# Designing a minibinder for a Mesorhizobium invasion protein

The target was an invasion protein from an unclassified Mesorhizobium.

Target sequence: MAGRRFRSATFFTALLLAGGTGAFAQQEPSAEKSGWRLNCAADGKCELGFTQINSGQLVTRLLIYKVGKKIVVEYLVPLGVNLQKGILLQIDGKPAFPTQSLYCEAPGCVGFAPLSPDLLAQLKRGAQLKLAFSPHAGSTFYAFDYPLDGFSAQYAAFLSGVVPAEKPQADAGKGPGKPAESN

Starting binder: MKKYEELRNMSSEELVKFLYEFFKKHGSKYYSKLKKMKNDPDFFDRFLSTALRIINSGNEKALEEYISFFFED

All structures and outcomes here were predicted rather than measured, and real binding may differ.

## Step 1: R46M, I54F, S57E, A62V

The binder's Arg46 formed a salt bridge with target Glu47 and lay against target Tyr65 and Val67. Its Ile54 and Ala62 touched target Leu102, and Ser57 touched target Tyr103. Predicted binding was judged far worse than the starting design's. No reliable complex emerged, leaving the lost charge pair and added bulk as possible causes.

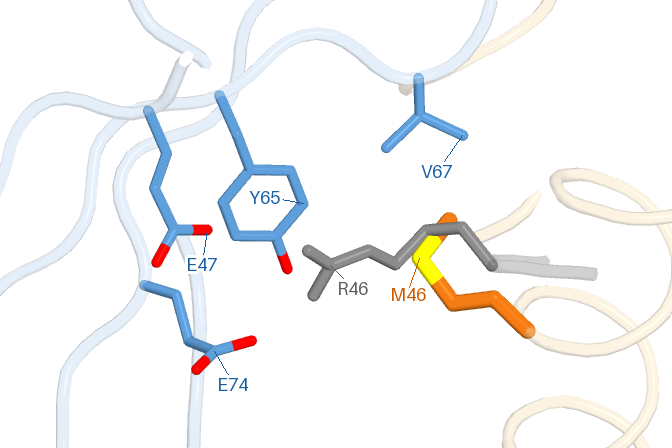
R46M overlaid on the earlier pose near target Glu47, Tyr65 and Val67, with the old side chain gray, the new one orange and target residues blue. Throughout, dashed lines are the polar contacts of just the one model drawn; some don't hold up in repeat predictions, and the text doesn't count them.

## Step 2: Y31A, F43S, A62G, E72S

Binder Phe43 rested on target Val67 and Gly68, and Ala62 on target Leu102; binder Tyr31 and Glu72 had no consistent partners. The predicted result was stronger binding, and all four replacements were carried forward.

Ser43, Gly62 and Ser72 only brushed the target, and Ala31 stayed clear. The binder shifted, however, and its Asn59 gained a hydrogen bond to the backbone of target Ser101. Smaller side chains may have allowed better seating, though none could be credited individually.

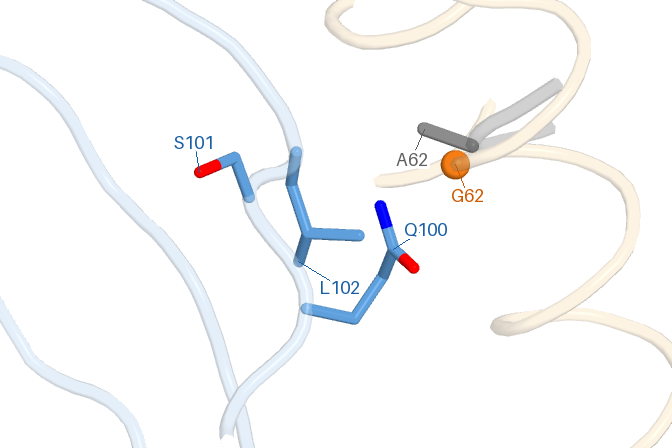
A62G beside target Gln100, Ser101 and Leu102.

## Step 3: D42Y, F47Y, R53M, F69Q

Binder Asp42 grazed target Lys45, Phe47 touched target Val67, and Arg53 met target Tyr103 and paired with Glu105. Binder Phe69 lay against target Lys70, Val72, Phe112 and Pro114. The variant was expected to grip far more loosely than the best design so far. It had no dependable pose; losing a salt bridge and making a hydrophobic contact polar were plausible costs.

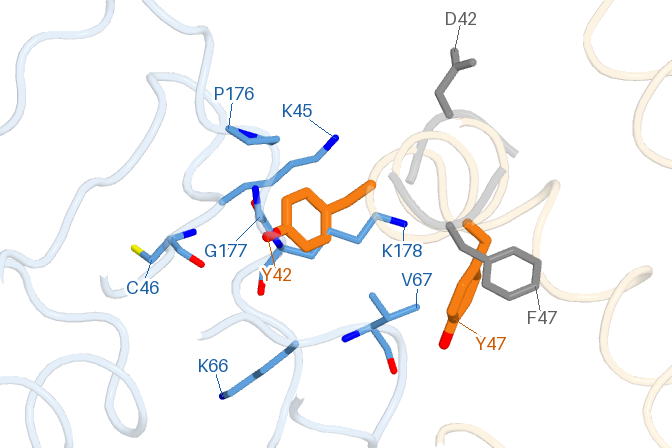
D42Y and F47Y overlaid on the earlier pose near target Lys45, Lys66 and Val67.

## Step 4: D42G, I54L, Y66I, F70V

Binder Asp42 grazed target Lys45, and Ile54 touched target Leu102. Binder Tyr66 covered target Leu102 and Phe112, while Phe70 met target Val67, Lys70 and Val72. Modelled binding was judged worse.

Gly42 and Leu54 kept their partners, but in the shifted pose Ile66 retained only Phe112 and Val70 only Val67. Binder Ser57 also left target Tyr103. Thinner packing around Leu102 and Tyr103 may have contributed.

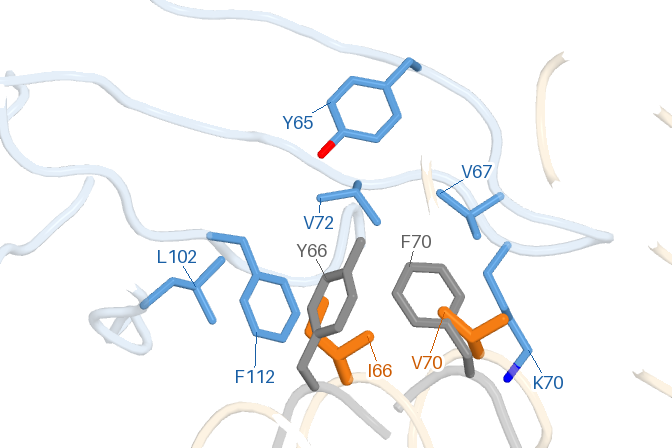
Y66I and F70V among target Val67, Lys70, Val72, Leu102 and Phe112.

## Step 5: F47T, I54Y, S57D, F70Q

The binder's Phe47 and Phe70 shared target Val67, with Phe70 also reaching target Lys70 and Val72. Its Ile54 and Ser57 touched target Leu102 and Tyr103, respectively. A large impairment was predicted. The complex could not be modelled with confidence, perhaps because polar groups now faced hydrophobic surfaces.

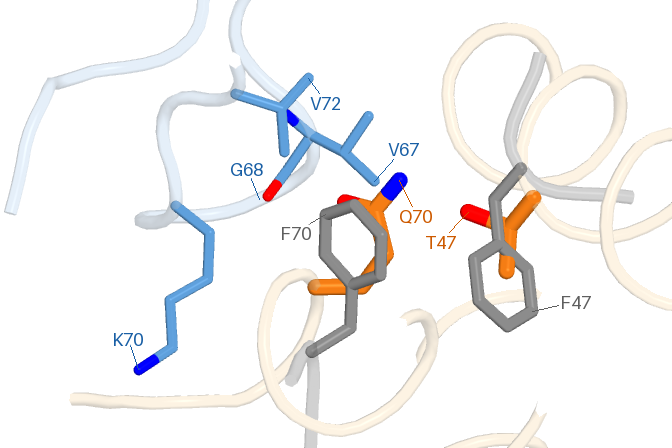
F70Q and F47T overlaid on the earlier pose near target Val67, Lys70 and Val72.

## Step 6: F70I

This replacement removed the ring that lay against target Val67, Lys70 and Val72. The binder was expected to grip far more tightly, and this became the best design so far.

Ile70 touched only Val67, but binder Ser43 and Arg46 now packed there too, and binder Phe69 traded target Val72 for Ile71. A compact hydrophobic side chain probably let its neighbors settle closer.

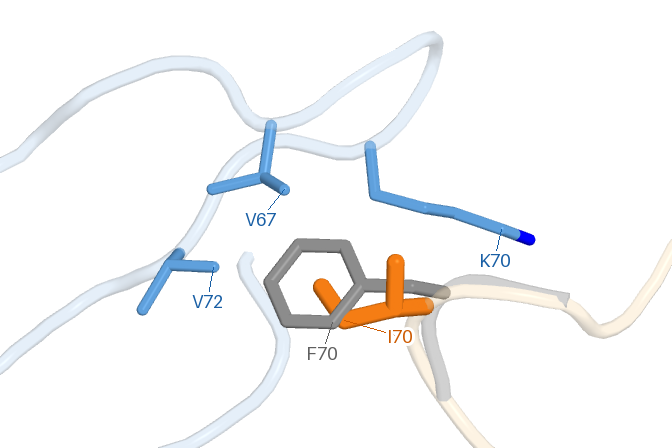
F70I beside target Val67, Lys70 and Val72.

## Step 7: I54M, E65A, F69D, I70Y

Binder Ile54, Glu65 and Ile70 touched target Leu102, Gln100 and Val67, respectively. Binder Phe69 sat among target Lys70, Ile71, Phe112 and Pro114. Predicted binding was judged far worse.

The pose moved. Met54 kept Leu102 and Tyr70 reached Val67 and Gly68, but Ala65 and Asp69 made only glancing contact. A short, charged aspartate probably suited the largely nonpolar site of Phe69 poorly.

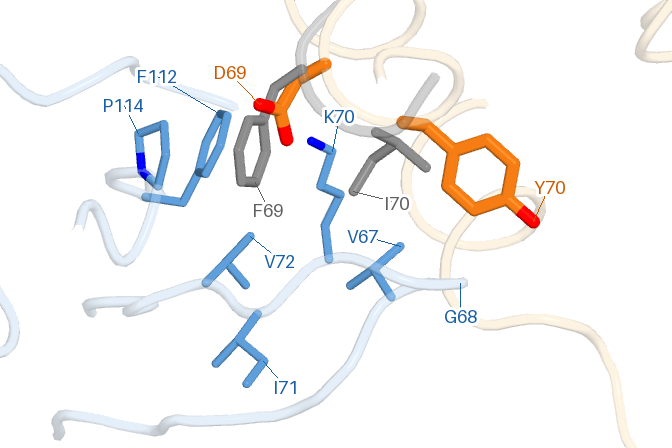
F69D and I70Y near target Val67, Gly68, Lys70, Phe112 and Pro114.

## Step 8: E65A

Binder Glu65, which leaned on target Gln100, was shortened to alanine. No net effect on binding was predicted, and Glu65 stayed. Alanine still touched Gln100, suggesting that the charge mattered little and that the losses in step 7 lay elsewhere.

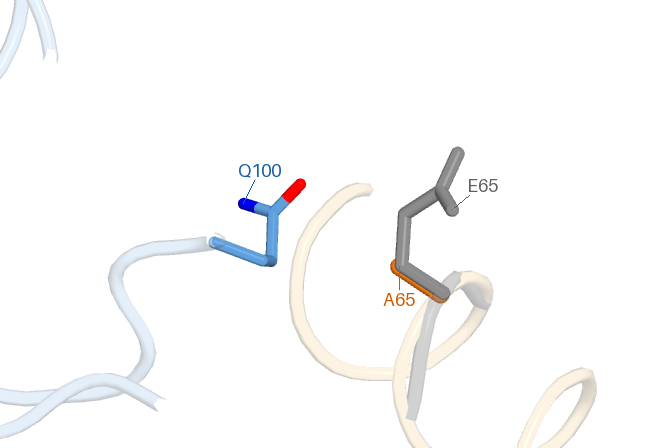
E65A beside target Gln100.

## Step 9: R46E, G62A, E65V, I70T

Binder Arg46 paired with target Glu47 and touched target Tyr65 and Val67. Binder Gly62 skimmed target Gln100 to Leu102, Glu65 touched Gln100, and Ile70 touched Val67. A far looser grip was expected.

In the altered pose Ala62 met Leu102 and Val65 kept Gln100, but Glu46 retained only Tyr65, and Thr70 scarcely reached the target. Reversing the charge opposite Glu47 and weakening the packing on Val67 were likely causes.

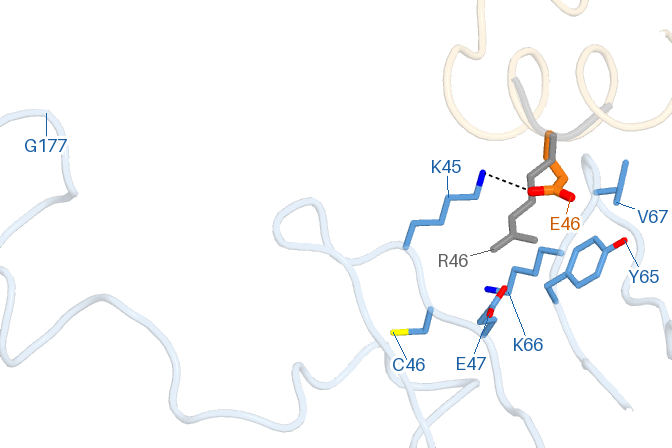
R46E near target Glu47, Tyr65 and Val67.

## Step 10: D42Y, T50M, R53E, N59S

Binder Asp42 touched target Lys45 near the like-charged Asp43, and Thr50 grazed target Leu102. Binder Arg53 met target Tyr103 and Glu105, while Asn59 hydrogen-bonded to the backbone of target Ser101 and Leu102. Modelled binding was judged far worse.

Tyr42 added contact with target Lys66 and a hydrogen bond to the Cys46 backbone, and Met50 packed against Leu102 and Tyr103. These gains apparently could not offset Glu53 losing the salt bridge and Ser59 losing the backbone bonds.

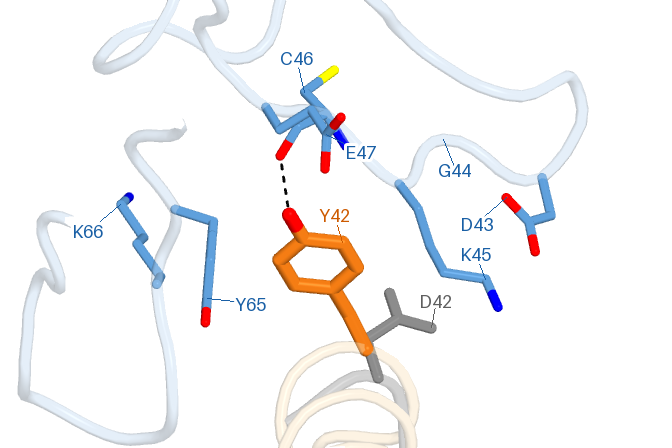
D42Y near target Asp43, Lys45, Cys46 and Lys66.

## Step 11: D45Y, T50W, N59P, I70D

Binder Asp45 had no regular partner, Thr50 grazed target Leu102, Asn59 bonded to the target backbone, and Ile70 touched target Val67. The predicted consequence was severe impairment, with no trustworthy pose. Proline cannot donate hydrogen bonds and aspartate is a poor partner for valine, so either might have contributed.

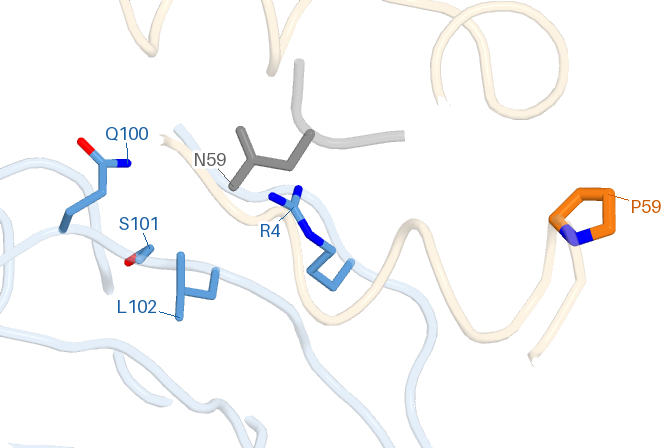
N59P overlaid on the earlier pose near target Gln100, Ser101 and Leu102.

## Step 12: D40E, D45E, I54D, F69L

Binder Asp40 brushed target Gly68, Asp45 was free, and Ile54 touched target Leu102. Binder Phe69 met target Lys70, Ile71, Phe112 and Pro114. The variant was expected to hold far more loosely.

Neither glutamate found a lasting partner, and Leu69 kept only Phe112 and Pro114. Asp54 remained against Leu102, where its charge was probably costly.

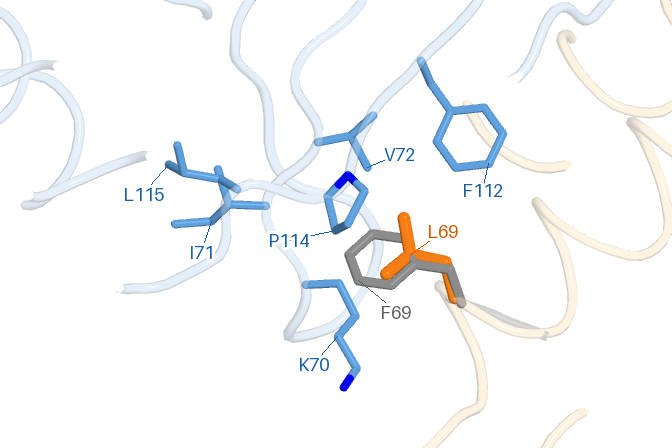
F69L among target Lys70, Ile71, Phe112 and Pro114.

## Step 13: S43G, R46F, S57D, G62S

Binder Ser43 touched target Val67 and bonded to the Gly68 backbone, while Arg46 engaged target Glu47, Tyr65 and Val67. Binder Ser57 touched target Tyr103, and Gly62 skimmed target Gln100 to Leu102. Predicted binding was judged far worse.

Asp57 and Ser62 kept similar contacts, but Gly43 only brushed the target and Phe46 retained just Tyr65. Binder Asn59 also lost its bond to target Ser101. The missing polar interactions offered a likely explanation.

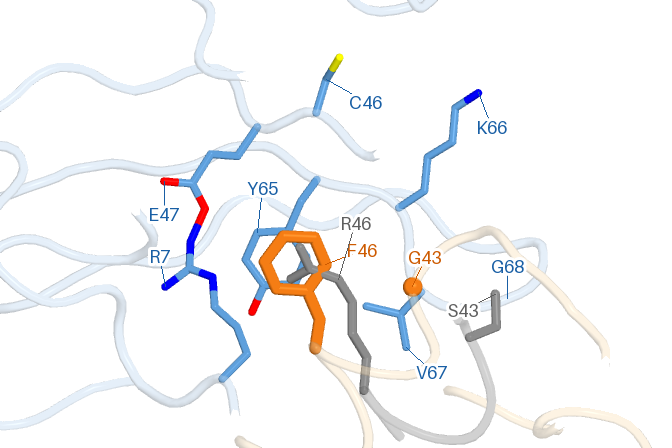
R46F and S43G near target Glu47, Tyr65, Val67 and Gly68.

## Step 14: S43Q, S49R, Y66W, F69Y

Binder Ser43 engaged target Val67 and Gly68, and Ser49 was free. Binder Tyr66 covered target Leu102 and Phe112, and Phe69 met target Lys70, Ile71, Phe112 and Pro114. Weaker binding was predicted.

Gln43 bonded to the backbone of target Lys66 and Val67, Trp66 added target Val72, and Tyr69 bonded to the Ile71 backbone; Arg49 stayed free. These contacts did not explain the decline.

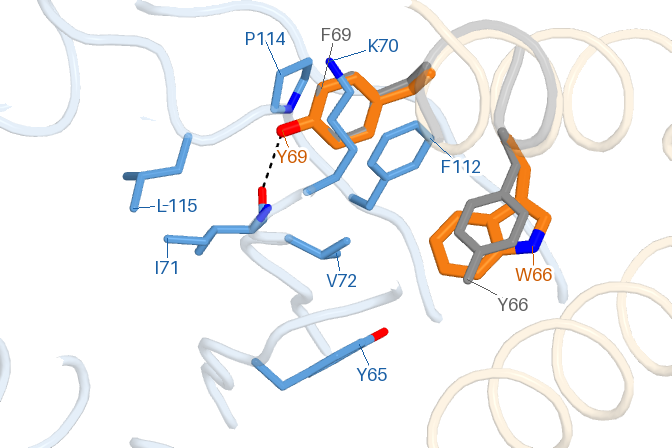
F69Y and Y66W near target Ile71, Val72, Phe112 and Pro114.

## Step 15: N59E

The binder's Asn59, in a loop, hydrogen-bonded to the backbone of target Ser101 and Leu102. With glutamate there, the expected grip was far looser.

Glu59 only grazed Leu102, and binder Phe69 lost target Ile71. Asparagine can both donate and accept hydrogen bonds along a strand, whereas charged glutamate is longer and only accepts. This single replacement suggested that the backbone bonds were central.

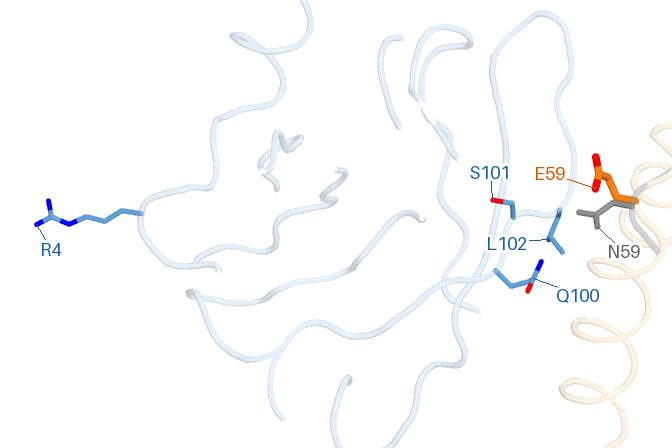
N59E beside target Gln100, Ser101 and Leu102.

## Step 16: E65D

Binder Glu65, against target Gln100, was shortened while keeping its charge. Modelled binding was judged about equivalent, and the replacement was not kept. Asp65 still touched Gln100, and binder Arg53 gained a hydrogen bond to target Tyr103. As with alanine, the position appeared tolerant.

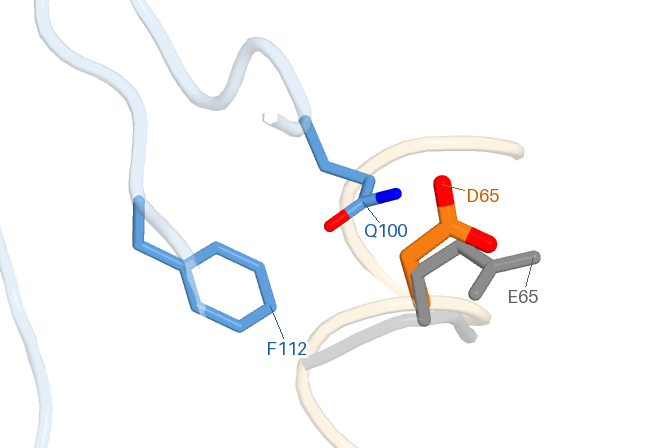
E65D near target Gln100 and Phe112.

## Step 17: D42S, F47T, I54S, F69L

Binder Asp42 sat by target Asp43 and Lys45, Phe47 grazed target Val67, and Ile54 touched target Leu102. Binder Phe69 met target Lys70, Ile71, Phe112 and Pro114. The prediction was impaired binding.

Ser42 kept Lys45, Thr47 still grazed Val67, and binder Ser54 and Ser57 bonded to the backbone of target Leu102 and Cys104. Leu69 again lost Lys70 and Ile71, and binder Arg46 left Val67. The lost packing probably outweighed the new bonds.

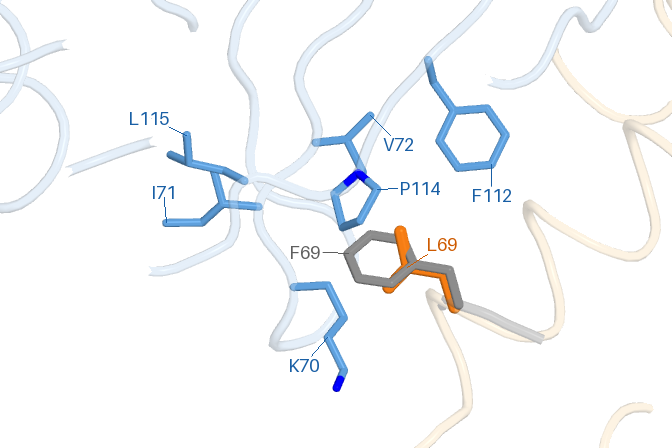
F69L beside target Lys70, Ile71, Phe112 and Pro114.

## The final design and what the target wants

The best design overall came from step 6. It carried Y31A, F43S, A62G, F70I and E72S, had a confidently modelled interface, and was predicted to bind far better than the starting design.

Final binder: MKKYEELRNMSSEELVKFLYEFFKKHGSKYASKLKKMKNDPDSFDRFLSTALRIINSGNEKGLEEYISFIFSD

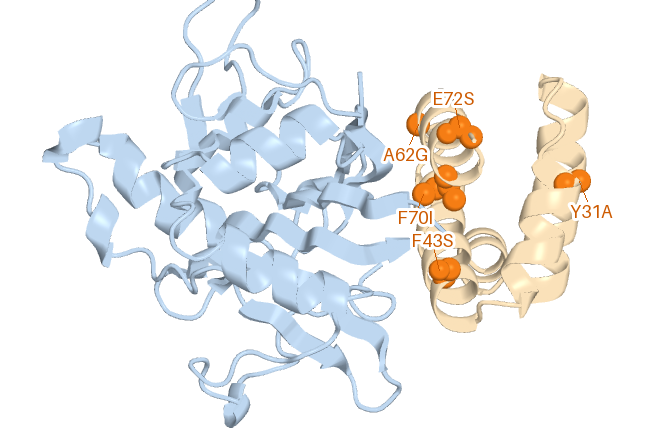
The final complex, with the target pale blue, the binder pale orange and side chains that differ from the start as orange spheres.

The predictions favored hydrophobic packing on the target's strands, held in place by specific polar contacts. Single replacements gave the firmest evidence: binder position 70 preferred isoleucine to phenylalanine against target Val67, and position 59 preferred asparagine to glutamate along the backbone of target Ser101 and Leu102. Position 65 accepted alanine or aspartate.

Combined replacements suggested keeping binder Arg46 and Arg53 opposite target Glu47 and Glu105. They also favored binder Ile54 and Tyr66 on target Leu102, Phe69 against target Phe112 and Pro114, and small residues at binder positions 43, 57 and 62. The changes to avoid, on these predictions, were acidic side chains facing the target's glutamates or hydrophobic patches, and added bulk or hydrogen bonds that came at the expense of the existing anchors.